The target was ribosome maturation factor RimM from Bacillota, a protein that helps the small ribosomal subunit mature; the chain used here may be one domain of it. The binder was a 78-residue helical minibinder. Structures and binding outcomes alike were computed by a structure prediction model, and nothing here was measured.

Target sequence: MKWVLIGEVATSHGNRGEIKVIPHTDFPERFLDMSEVRLFGKTDQEPRLVRRLEQARLHKGAVILKLEGVDSIDNAQALRGMHIKVSTAEVVPLPEGSYYIFQLIGLECVTTTGLSLGRITEVLQTGANDVYVVKPPPGLTDQAEILIPVLPHVVLEVDLERGQVLIELIDGLLE

Starting binder sequence: GEEGEEEEEERRRRLRAEMLKKADEAIDLVRRGEPYEEAARELMEEIEEKGMKPLLMVFKAWLPYEIEEEEEKRRRRQ

Predicted starting complex, target first:
């Protein structure tokens, strides 16, 4: 089963067991519709804890959650640093032209001339523009990875059905 | 071997994240119309010193794009 990160527990909130979560999704309001929360340690491949979500509310760019059985500041603080993830089947569809990271991982980046740059292994989210991390095929470059800035004149098309991303090759990208 | 490659990837990811955060800060200066040239120069030098050539190419594509976008916005207001 594949898991998608949607938040990270930053700290306790108040003294009745609420937790403050920093969202890692463009749609933090999705927390408002959730019935349960799955918490992972940094390296966990499966949920460490699953708790019923009693209440959720948005608060100044973060999400405040009250989980069943987490009733004190000590209990809430014990969850600090844990990751909140959902399965890929629970992901809300995005508007056309927007994509979740899990949809992009594994897509083949191909230039306008048909040259394969390799497949996306990671997407680096930034405040400015995202960056695709691509594992190049052998012999294409001496670098361990190719980084593709997600700019309108560089990433021309994302075709999920073909499994491809069309790239305008810019000077220096393969050096 | 395999364990050595995983450690190198983790180090690379950590360094990439640090440099991208600084790149974001430099781009924010451009978007606000604030002086960016010293921050951009310092970042490019640091990226080169740390051997992060792929990231240098990303920033060299980003910076001119954002500068042009900000100049276009200013022209439209006049």
């Amino acid at each position: 089963m594949k898991w998608v990160l949607i938040g990270e527990v930053a700290t306790s909130h108040g003294n009745r067991g609420e937790i403050k979560v920093i969202p890692h999704t463009d749609f933090p309001e999705r927390f408002l519709d959730m019935s349960e929360v799955r918490l992972f340690g940094k390296t966990d491949q499966e949920p460490r804890l699953v708790r019923r979500l009693e209440q959720a509310r948005l608060h100044k760019g973060a999400v405040i959650l009250k989980l069943e059985g987490v009733d004190s500041i000590d209990n809430a603080q014990a969850l600090r640093g844990m990751h909140i993830k959902v399965s890929t089947a629970e992901v809300v569809p995005l508007p056309e032209g927007s994509y979740y990271i899990f949809q992009l991982i594994g897509l083949e980046c191909v230039t306008t001339t048909g040259l394969s740059l390799g497949r996306i292994t990671e997407v680096l989210q930034t405040g400015a523009n995202d960056v695709y991390v691509v594992k190049p095929p052998p012999g294409l470059t001496d670098q361990a990875e190719i980084l593709i800035p997600v700019l309108p004149h560089v990433v021309l098309e994302v075709d999920l059905e073909r499994g491809q991303v069309l790239i305008e090759l810019i000077d220096g990208l393969l050096e | 071997g395999e364990e050595g490659e995983e450690e190198e990837e983790e180090r690379r990811r950590r360094l990439r994240a640090e440099m991208l955060k600084k790149a974001d800060e430099a781009i924010d200066l451009v978007r606000r119309g604030e002086p960016y040239e010293e921050a951009a120069r310092e970042l490019m030098e640091e990226i080169e010193e740390k051997g992060m050539k792929p990231l240098l190419m990303v920033f060299k594509a980003w910076l001119p794009y954002e500068i042009e976008e900000e100049e276009e916005k200013r022209r439209r207001r006049q």

In the starting design, helices 1 and 3 of the binder lay against the target, and helix 2 made none of the main contacts. On helix 1, binder residues Arg12, Arg13 and Arg16 faced the target acids Glu122 and Glu145, all through salt bridges. Further along, Leu20 sat on target Leu124 and Thr126, while Asp24 and Arg31 reached the loop at Gly127 and Ala128. Helix 3 supplied a greasier face: Leu55, Val58, Trp62 and Tyr65 covered target residues running from Leu147 and Val131 to Pro149, Leu151 and Pro152. At its start, Lys53, Pro54 and Met57 sat near target Glu175, Gln143 and Gly172. Each variant below was built on the current lead, and its swaps were carried forward only if it was predicted to bind better.

Following the swap of glutamate 69 to methionine, the binder was predicted to bind about as tightly as the current lead, the starting design. Position 69, on helix 3, had no steady contact with the target as glutamate and none as methionine. Binder Lys53 gained a hydrogen bond to the backbone of target Glu175. The likely reading is that a side chain so far from the target had little to change.

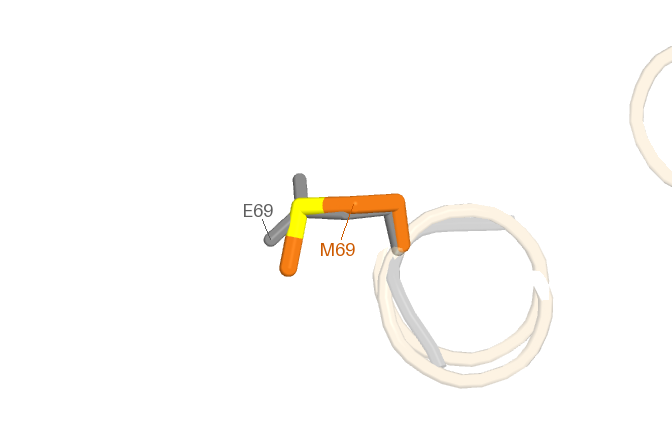
Glutamate 69 to methionine on the binder, with the old side chain in gray and the new one in orange; no target residue, which would be blue, is close enough to be drawn. In every panel, a dashed line is a polar contact in that particular model; the text counts only contacts that most of the models share.

Per the model, swapping methionine 57 to asparagine together with alanine 61 to phenylalanine appeared roughly neutral for binding. Met57 had rested on target Gly172; Asn57 touched Gly172 and Leu173 and hydrogen-bonded to the backbone of both. Ala61 had only grazed the target, whereas Phe61 lay against Leu151, Val154 and Ile170. Meanwhile Val58 lost its contact with Val131, and Arg12 its packing against Glu145. The new contacts were perhaps offset by those losses.

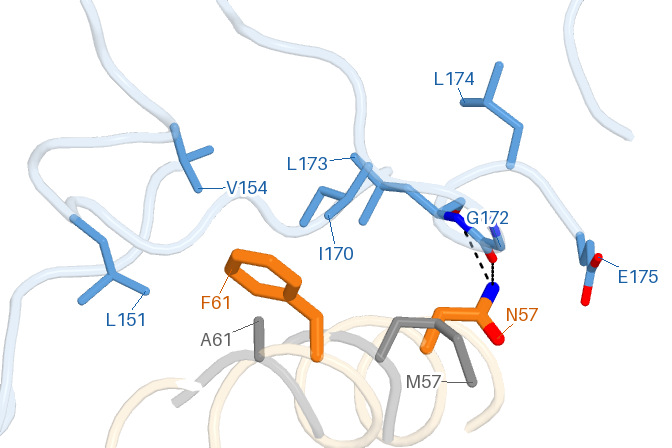
Methionine 57 to asparagine and alanine 61 to phenylalanine, near target Leu151, Val154, Ile170, Gly172, Leu173, Leu174 and Glu175.

With arginine 13 changed to asparagine and tyrosine 65 to arginine, predicted binding would probably be compromised. Arg13 had formed a salt bridge with target Glu122, which the uncharged Asn13 could only brush. Tyr65 had covered Leu151, Pro152 and His153, and Arg65 kept little more than a graze of Leu151. Losing a charge pair and an aromatic surface together plausibly explains the drop, though the pair of swaps cannot say which mattered more.

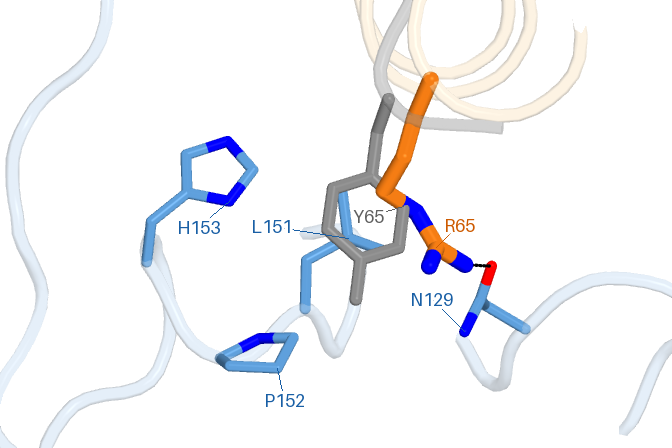
Tyrosine 65 to arginine, near target Asn129, Leu151, Pro152 and His153.

Here the swap of lysine 53 to histidine raised predicted binding, and His53 was carried forward in a new lead. Lys53, at the start of helix 3, had rested on target Glu175. His53 touched both Gln143 and Glu175 and hydrogen-bonded to the backbone of Gly172. Glu66 also gained a hydrogen bond to Asn129, although Arg12, Asp24 and Ile27 each lost some packing. A compact, polar aromatic ring may have suited this mixed polar corner better than a long, flexible chain.

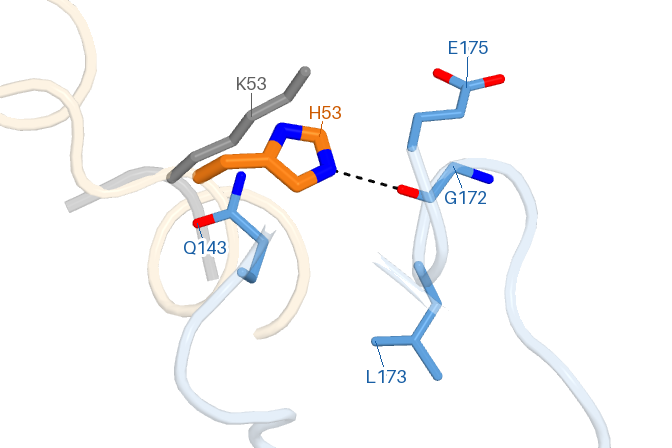
Lysine 53 to histidine, near target Gln143, Gly172, Leu173 and Glu175.

The predicted binding call for proline 54 to asparagine was essentially no change. Pro54 had sat against target Gln143 and Leu147. Asn54 kept Leu147 and added a hydrogen bond to the backbone of Glu145, but the variant lost the contact between His53 and Gln143 and that between Val58 and Val131. The polar gain was probably balanced by lost packing.

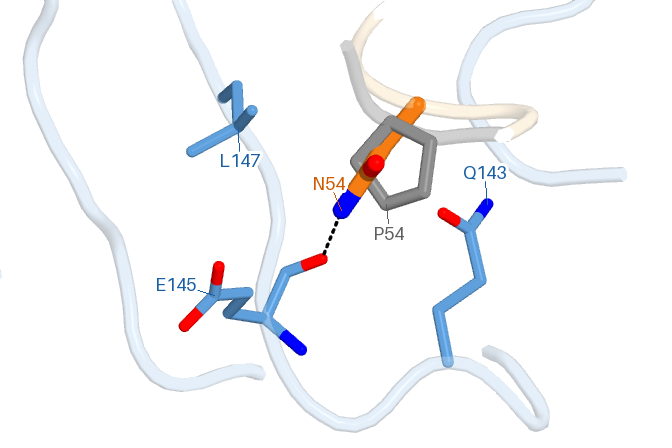
Proline 54 to asparagine, near target Gln143, Glu145 and Leu147.

Scoring of leucine 20 to proline with leucine 55 to serine placed the variant far below the current lead in predicted binding. Leu20 had covered target Leu124 and Thr126 from helix 1, and Leu55 had covered Leu147 from helix 3. Neither replacement was placed reliably by the model, so its contacts cannot be read. Removing two greasy side chains from a greasy patch fits the large drop, but the two effects were not separated.

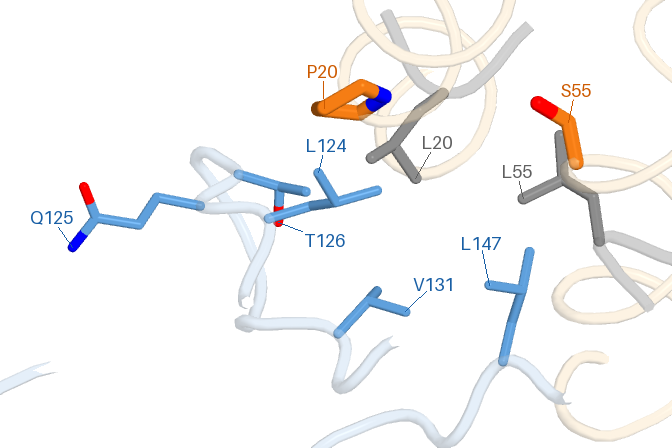
Leucine 20 to proline and leucine 55 to serine, near target Leu124, Gln125, Thr126, Val131 and Leu147.

Following the swaps of arginine 16 to lysine and leucine 20 to tryptophan, the binder was predicted to bind far less tightly than the current lead. Arg16 had bridged both Glu122 and Glu145 on the target while lying along Leu124 and Leu147; Lys16 kept only the bridge to Glu145. Trp20 still covered Leu124 and Thr126 and added Val131. Elsewhere, Arg12 lost its salt bridge with Glu145 and Leu55 its hold on Leu147. The thinner charge pairing is a likely part of the cause, though the bulk of Trp20 may have contributed.

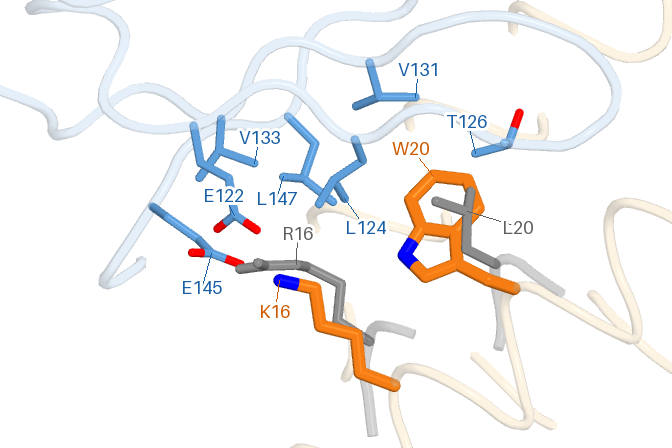
Arginine 16 to lysine and leucine 20 to tryptophan, near target Glu122, Leu124, Thr126, Val131, Val133, Glu145 and Leu147.

Per the model, swapping arginine 31 to lysine and valine 58 to phenylalanine appeared to compromise binding severely. Arg31 had lain on target Ala128, while Lys31 merely skimmed Gly127. Phe58 kept the contacts of Val58 with Val131, Leu147 and Pro149. Pro54 let go of Leu147, and Glu66 lost its hydrogen bond to Asn129. The larger ring at 58 may have disturbed its surroundings, but the contacts alone do not account for so large a fall.

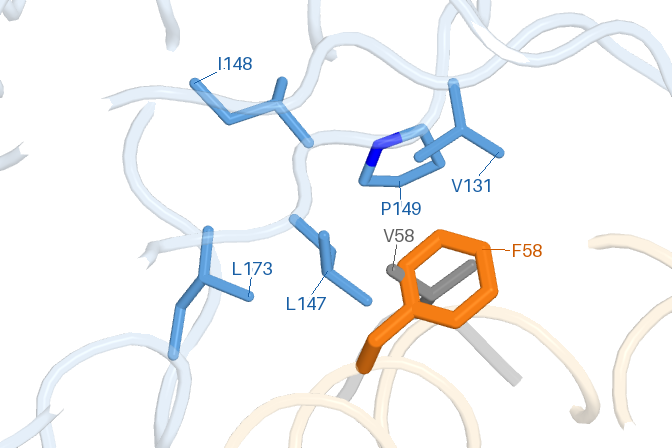
Valine 58 to phenylalanine, near target Val131, Leu147, Ile148, Pro149 and Leu173.

With aspartate 24 changed to asparagine and valine 58 to lysine, predicted binding would probably be badly compromised. Asp24 had hydrogen-bonded to the backbone of target Gly127 and Ala128, and Val58 had covered Val131, Leu147 and Pro149. The model gave no dependable position for either new side chain. A charged lysine facing that nonpolar surface is a plausible cause, but the share due to Asn24 remains unknown.

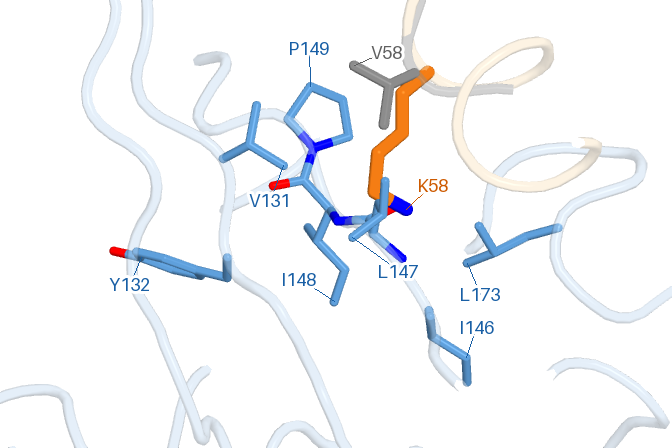
Valine 58 to lysine, with the variant laid onto the earlier design's pose, near target Val131, Tyr132, Ile146, Leu147, Ile148, Pro149 and Leu173.

Here the swaps of proline 54 to asparagine and tryptophan 62 to phenylalanine raised predicted binding, and both were carried forward beside His53. Asn54 again touched Leu147 and hydrogen-bonded to the backbone of Glu145. Trp62 had lain on target Thr126, Ala128 and Asn129; Phe62 instead covered Asn129, Val131, Pro149 and Leu151. His53 lost its contacts with Gln143 and the Gly172 backbone. Since Asn54 alone had been about neutral on the same lead, the smaller, wholly nonpolar ring at 62 probably helped, though it was not tried by itself.

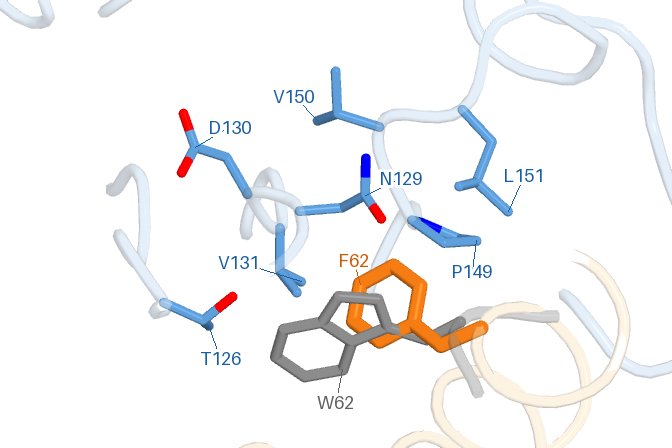
Tryptophan 62 to phenylalanine, near target Thr126, Asn129, Asp130, Val131, Pro149, Val150 and Leu151.

The predicted binding call for arginine 16 to phenylalanine was a large loss. Arg16 had paired with target Glu122 and Glu145 while also covering Leu124 and Leu147. Phe16 kept the two leucines but neither salt bridge, and Arg12 lost its own bridge to Glu145. With this swap made alone, the missing positive charge is the likeliest reason: greasy contact did not replace it.

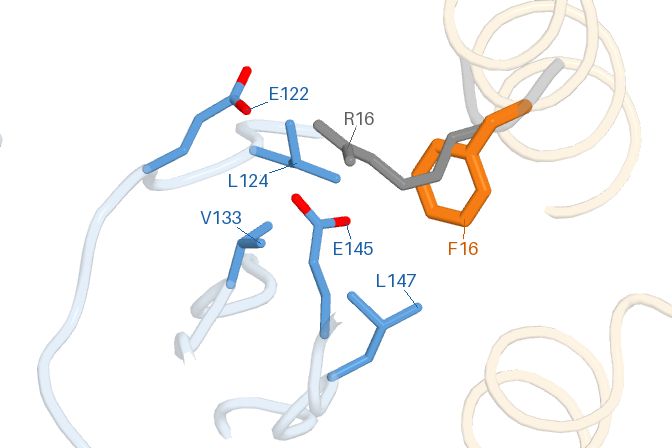
Arginine 16 to phenylalanine, near target Glu122, Leu124, Val133, Glu145 and Leu147.

Scoring of alanine 61 to leucine with phenylalanine 62 to asparagine placed the variant far below the current lead in predicted binding. Leu61 kept the contact of Ala61 with target Pro149 and added Ile170. Phe62 had covered Asn129, Val131, Pro149 and Leu151, but Asn62 only skimmed three of them and lost Val131. A small polar side chain in place of a nonpolar ring probably explains much of the fall, though Leu61 was not tested separately.

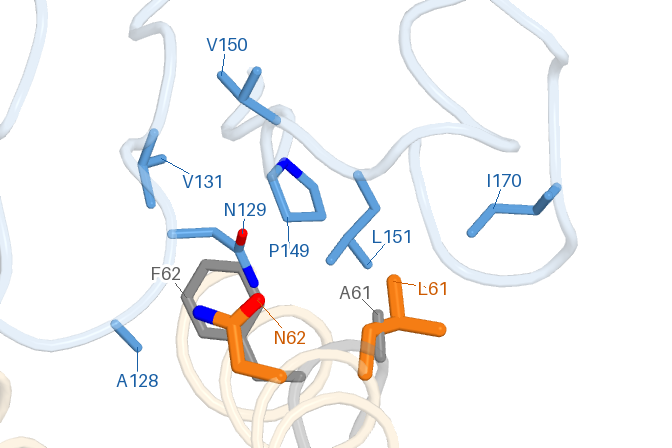
Alanine 61 to leucine and phenylalanine 62 to asparagine, near target Ala128, Asn129, Val131, Pro149, Val150, Leu151 and Ile170.

Following the swap of glutamate 66 to aspartate, the binder was predicted to bind less tightly than the current lead. Glu66 had just reached target Asn129, and the shorter Asp66 had no steady contact. Its neighbor Tyr65 also lost its packing against Leu151 and Pro152. The shorter acid probably cost some reach, but the contacts do not show why Tyr65 moved away.

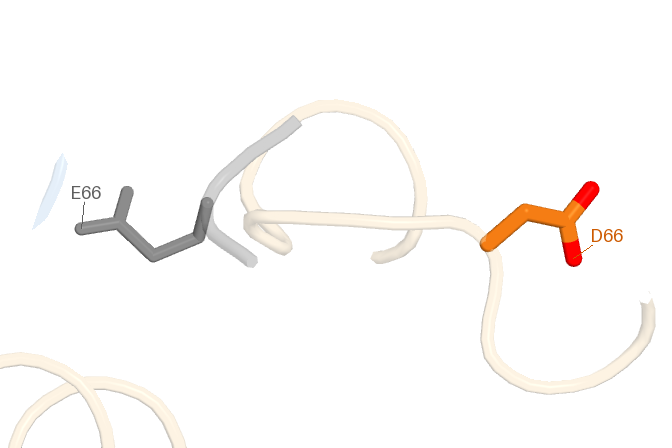
Glutamate 66 to aspartate, with the old binder laid onto the new pose; no target residue is close enough to be drawn.

Per the model, swapping proline 64 to glycine appeared to boost binding, and Gly64 joined His53, Asn54 and Phe62 in a new lead. Position 64, within helix 3, had no steady contact with the target before or after. The one gain was Met57 settling on target Pro149. The contacts do not explain why removing this proline helped.

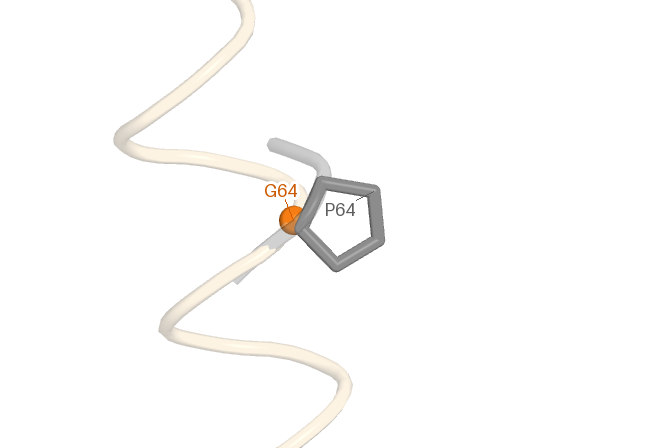
Proline 64 to glycine; no target residue is close enough to be drawn.

With arginine 12 changed to methionine and leucine 55 to serine, predicted binding would probably be compromised. Arg12 had formed a salt bridge with target Glu145, and Met12 had no steady contact at all. Leu55 had covered Leu147, which Ser55 scarcely reached. Asp24 and Arg31 gained hydrogen bonds to Asn129 without making up the difference. Lost charge pairing and lost nonpolar cover both fit, and the variant does not separate them.

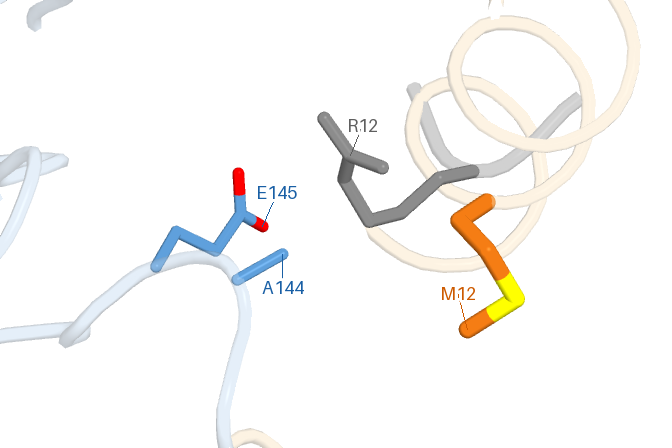
Arginine 12 to methionine, near target Ala144 and Glu145.

Here the swaps of arginine 13 to glutamate and alanine 61 to glutamate kept predicted binding about steady. Arg13 had bridged target Glu122 despite lying close to the like-charged Arg57; Glu13 instead faced Glu122 with a matching negative charge. Glu61 touched Pro149 and Ile170 and hydrogen-bonded to His153. The gain at 61 may have offset the unfavorable charge at 13.

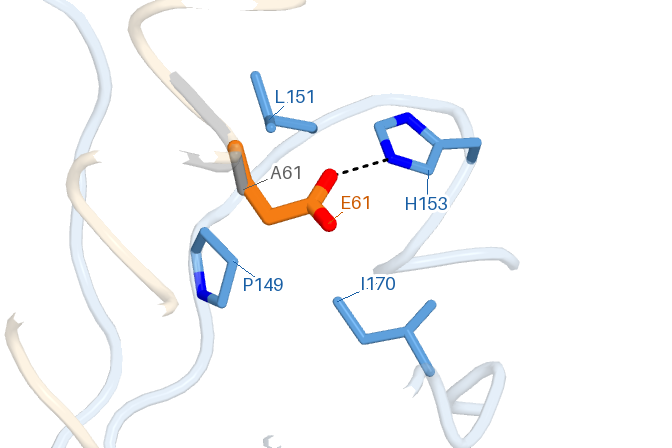
Alanine 61 to glutamate, near target Pro149, Leu151, His153 and Ile170.

The predicted binding call for phenylalanine 62 to tyrosine was a loss. Tyr62 kept target Asn129, Pro149 and Leu151, touched Asp130, and hydrogen-bonded to the backbone of Asp130 and Val150. It gave up Val131, while Arg13 lost its bridge to Glu122 and Met57 its contact with Pro149. The added polar group probably suited this largely nonpolar spot poorly, even with new hydrogen bonds.

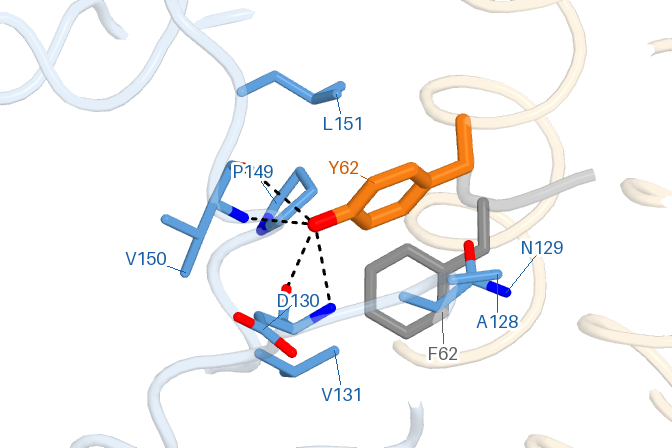
Phenylalanine 62 to tyrosine, near target Ala128, Asn129, Asp130, Val131, Pro149, Val150 and Leu151.

The overall best was therefore the lead carrying His53, Asn54, Phe62 and Gly64, predicted to bind far better than the starting design, with a confidently modelled interface. In it, binder Glu6 and Glu10 also formed salt bridges with target Lys60 and Arg57.

Final binder sequence: GEEGEEEEEERRRRLRAEMLKKADEAIDLVRRGEPYEEAARELMEEIEEKGMHNLLMVFKAFLGYEIEEEEEKRRRRQ

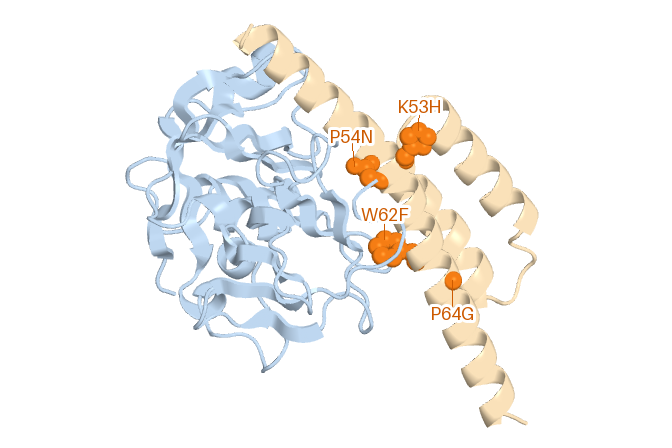
The whole final complex, with the target in pale blue, the binder in pale orange and the side chains that differ from the start shown as orange spheres.

Taken together, the predictions favored a binder with two kinds of surface. Helix 1 needed positive charge against target Glu122 and Glu145. Arg16 was the clearest case, since phenylalanine alone there cost a great deal; Arg12 probably helped, while the evidence at 13 was mixed. Helix 3 needed nonpolar cover over Val131, Leu147, Pro149 and Leu151. At 62, phenylalanine was favored over tyrosine, and probably over tryptophan and asparagine. Val58 and Leu55, with Leu20 on helix 1, were best left alone, although their replacements were always tested in company. Tyr65 seemed worth keeping for Leu151 and Pro152, and Glu66 was favored over aspartate. Histidine at 53 and glycine at 64 were favored too, the latter for reasons the contacts leave open. Positions 54 and 69 tolerated change, and 61 accepted phenylalanine or glutamate in paired variants. The main things to avoid were stripping charge from Arg16 and putting polar or charged side chains into the nonpolar strip.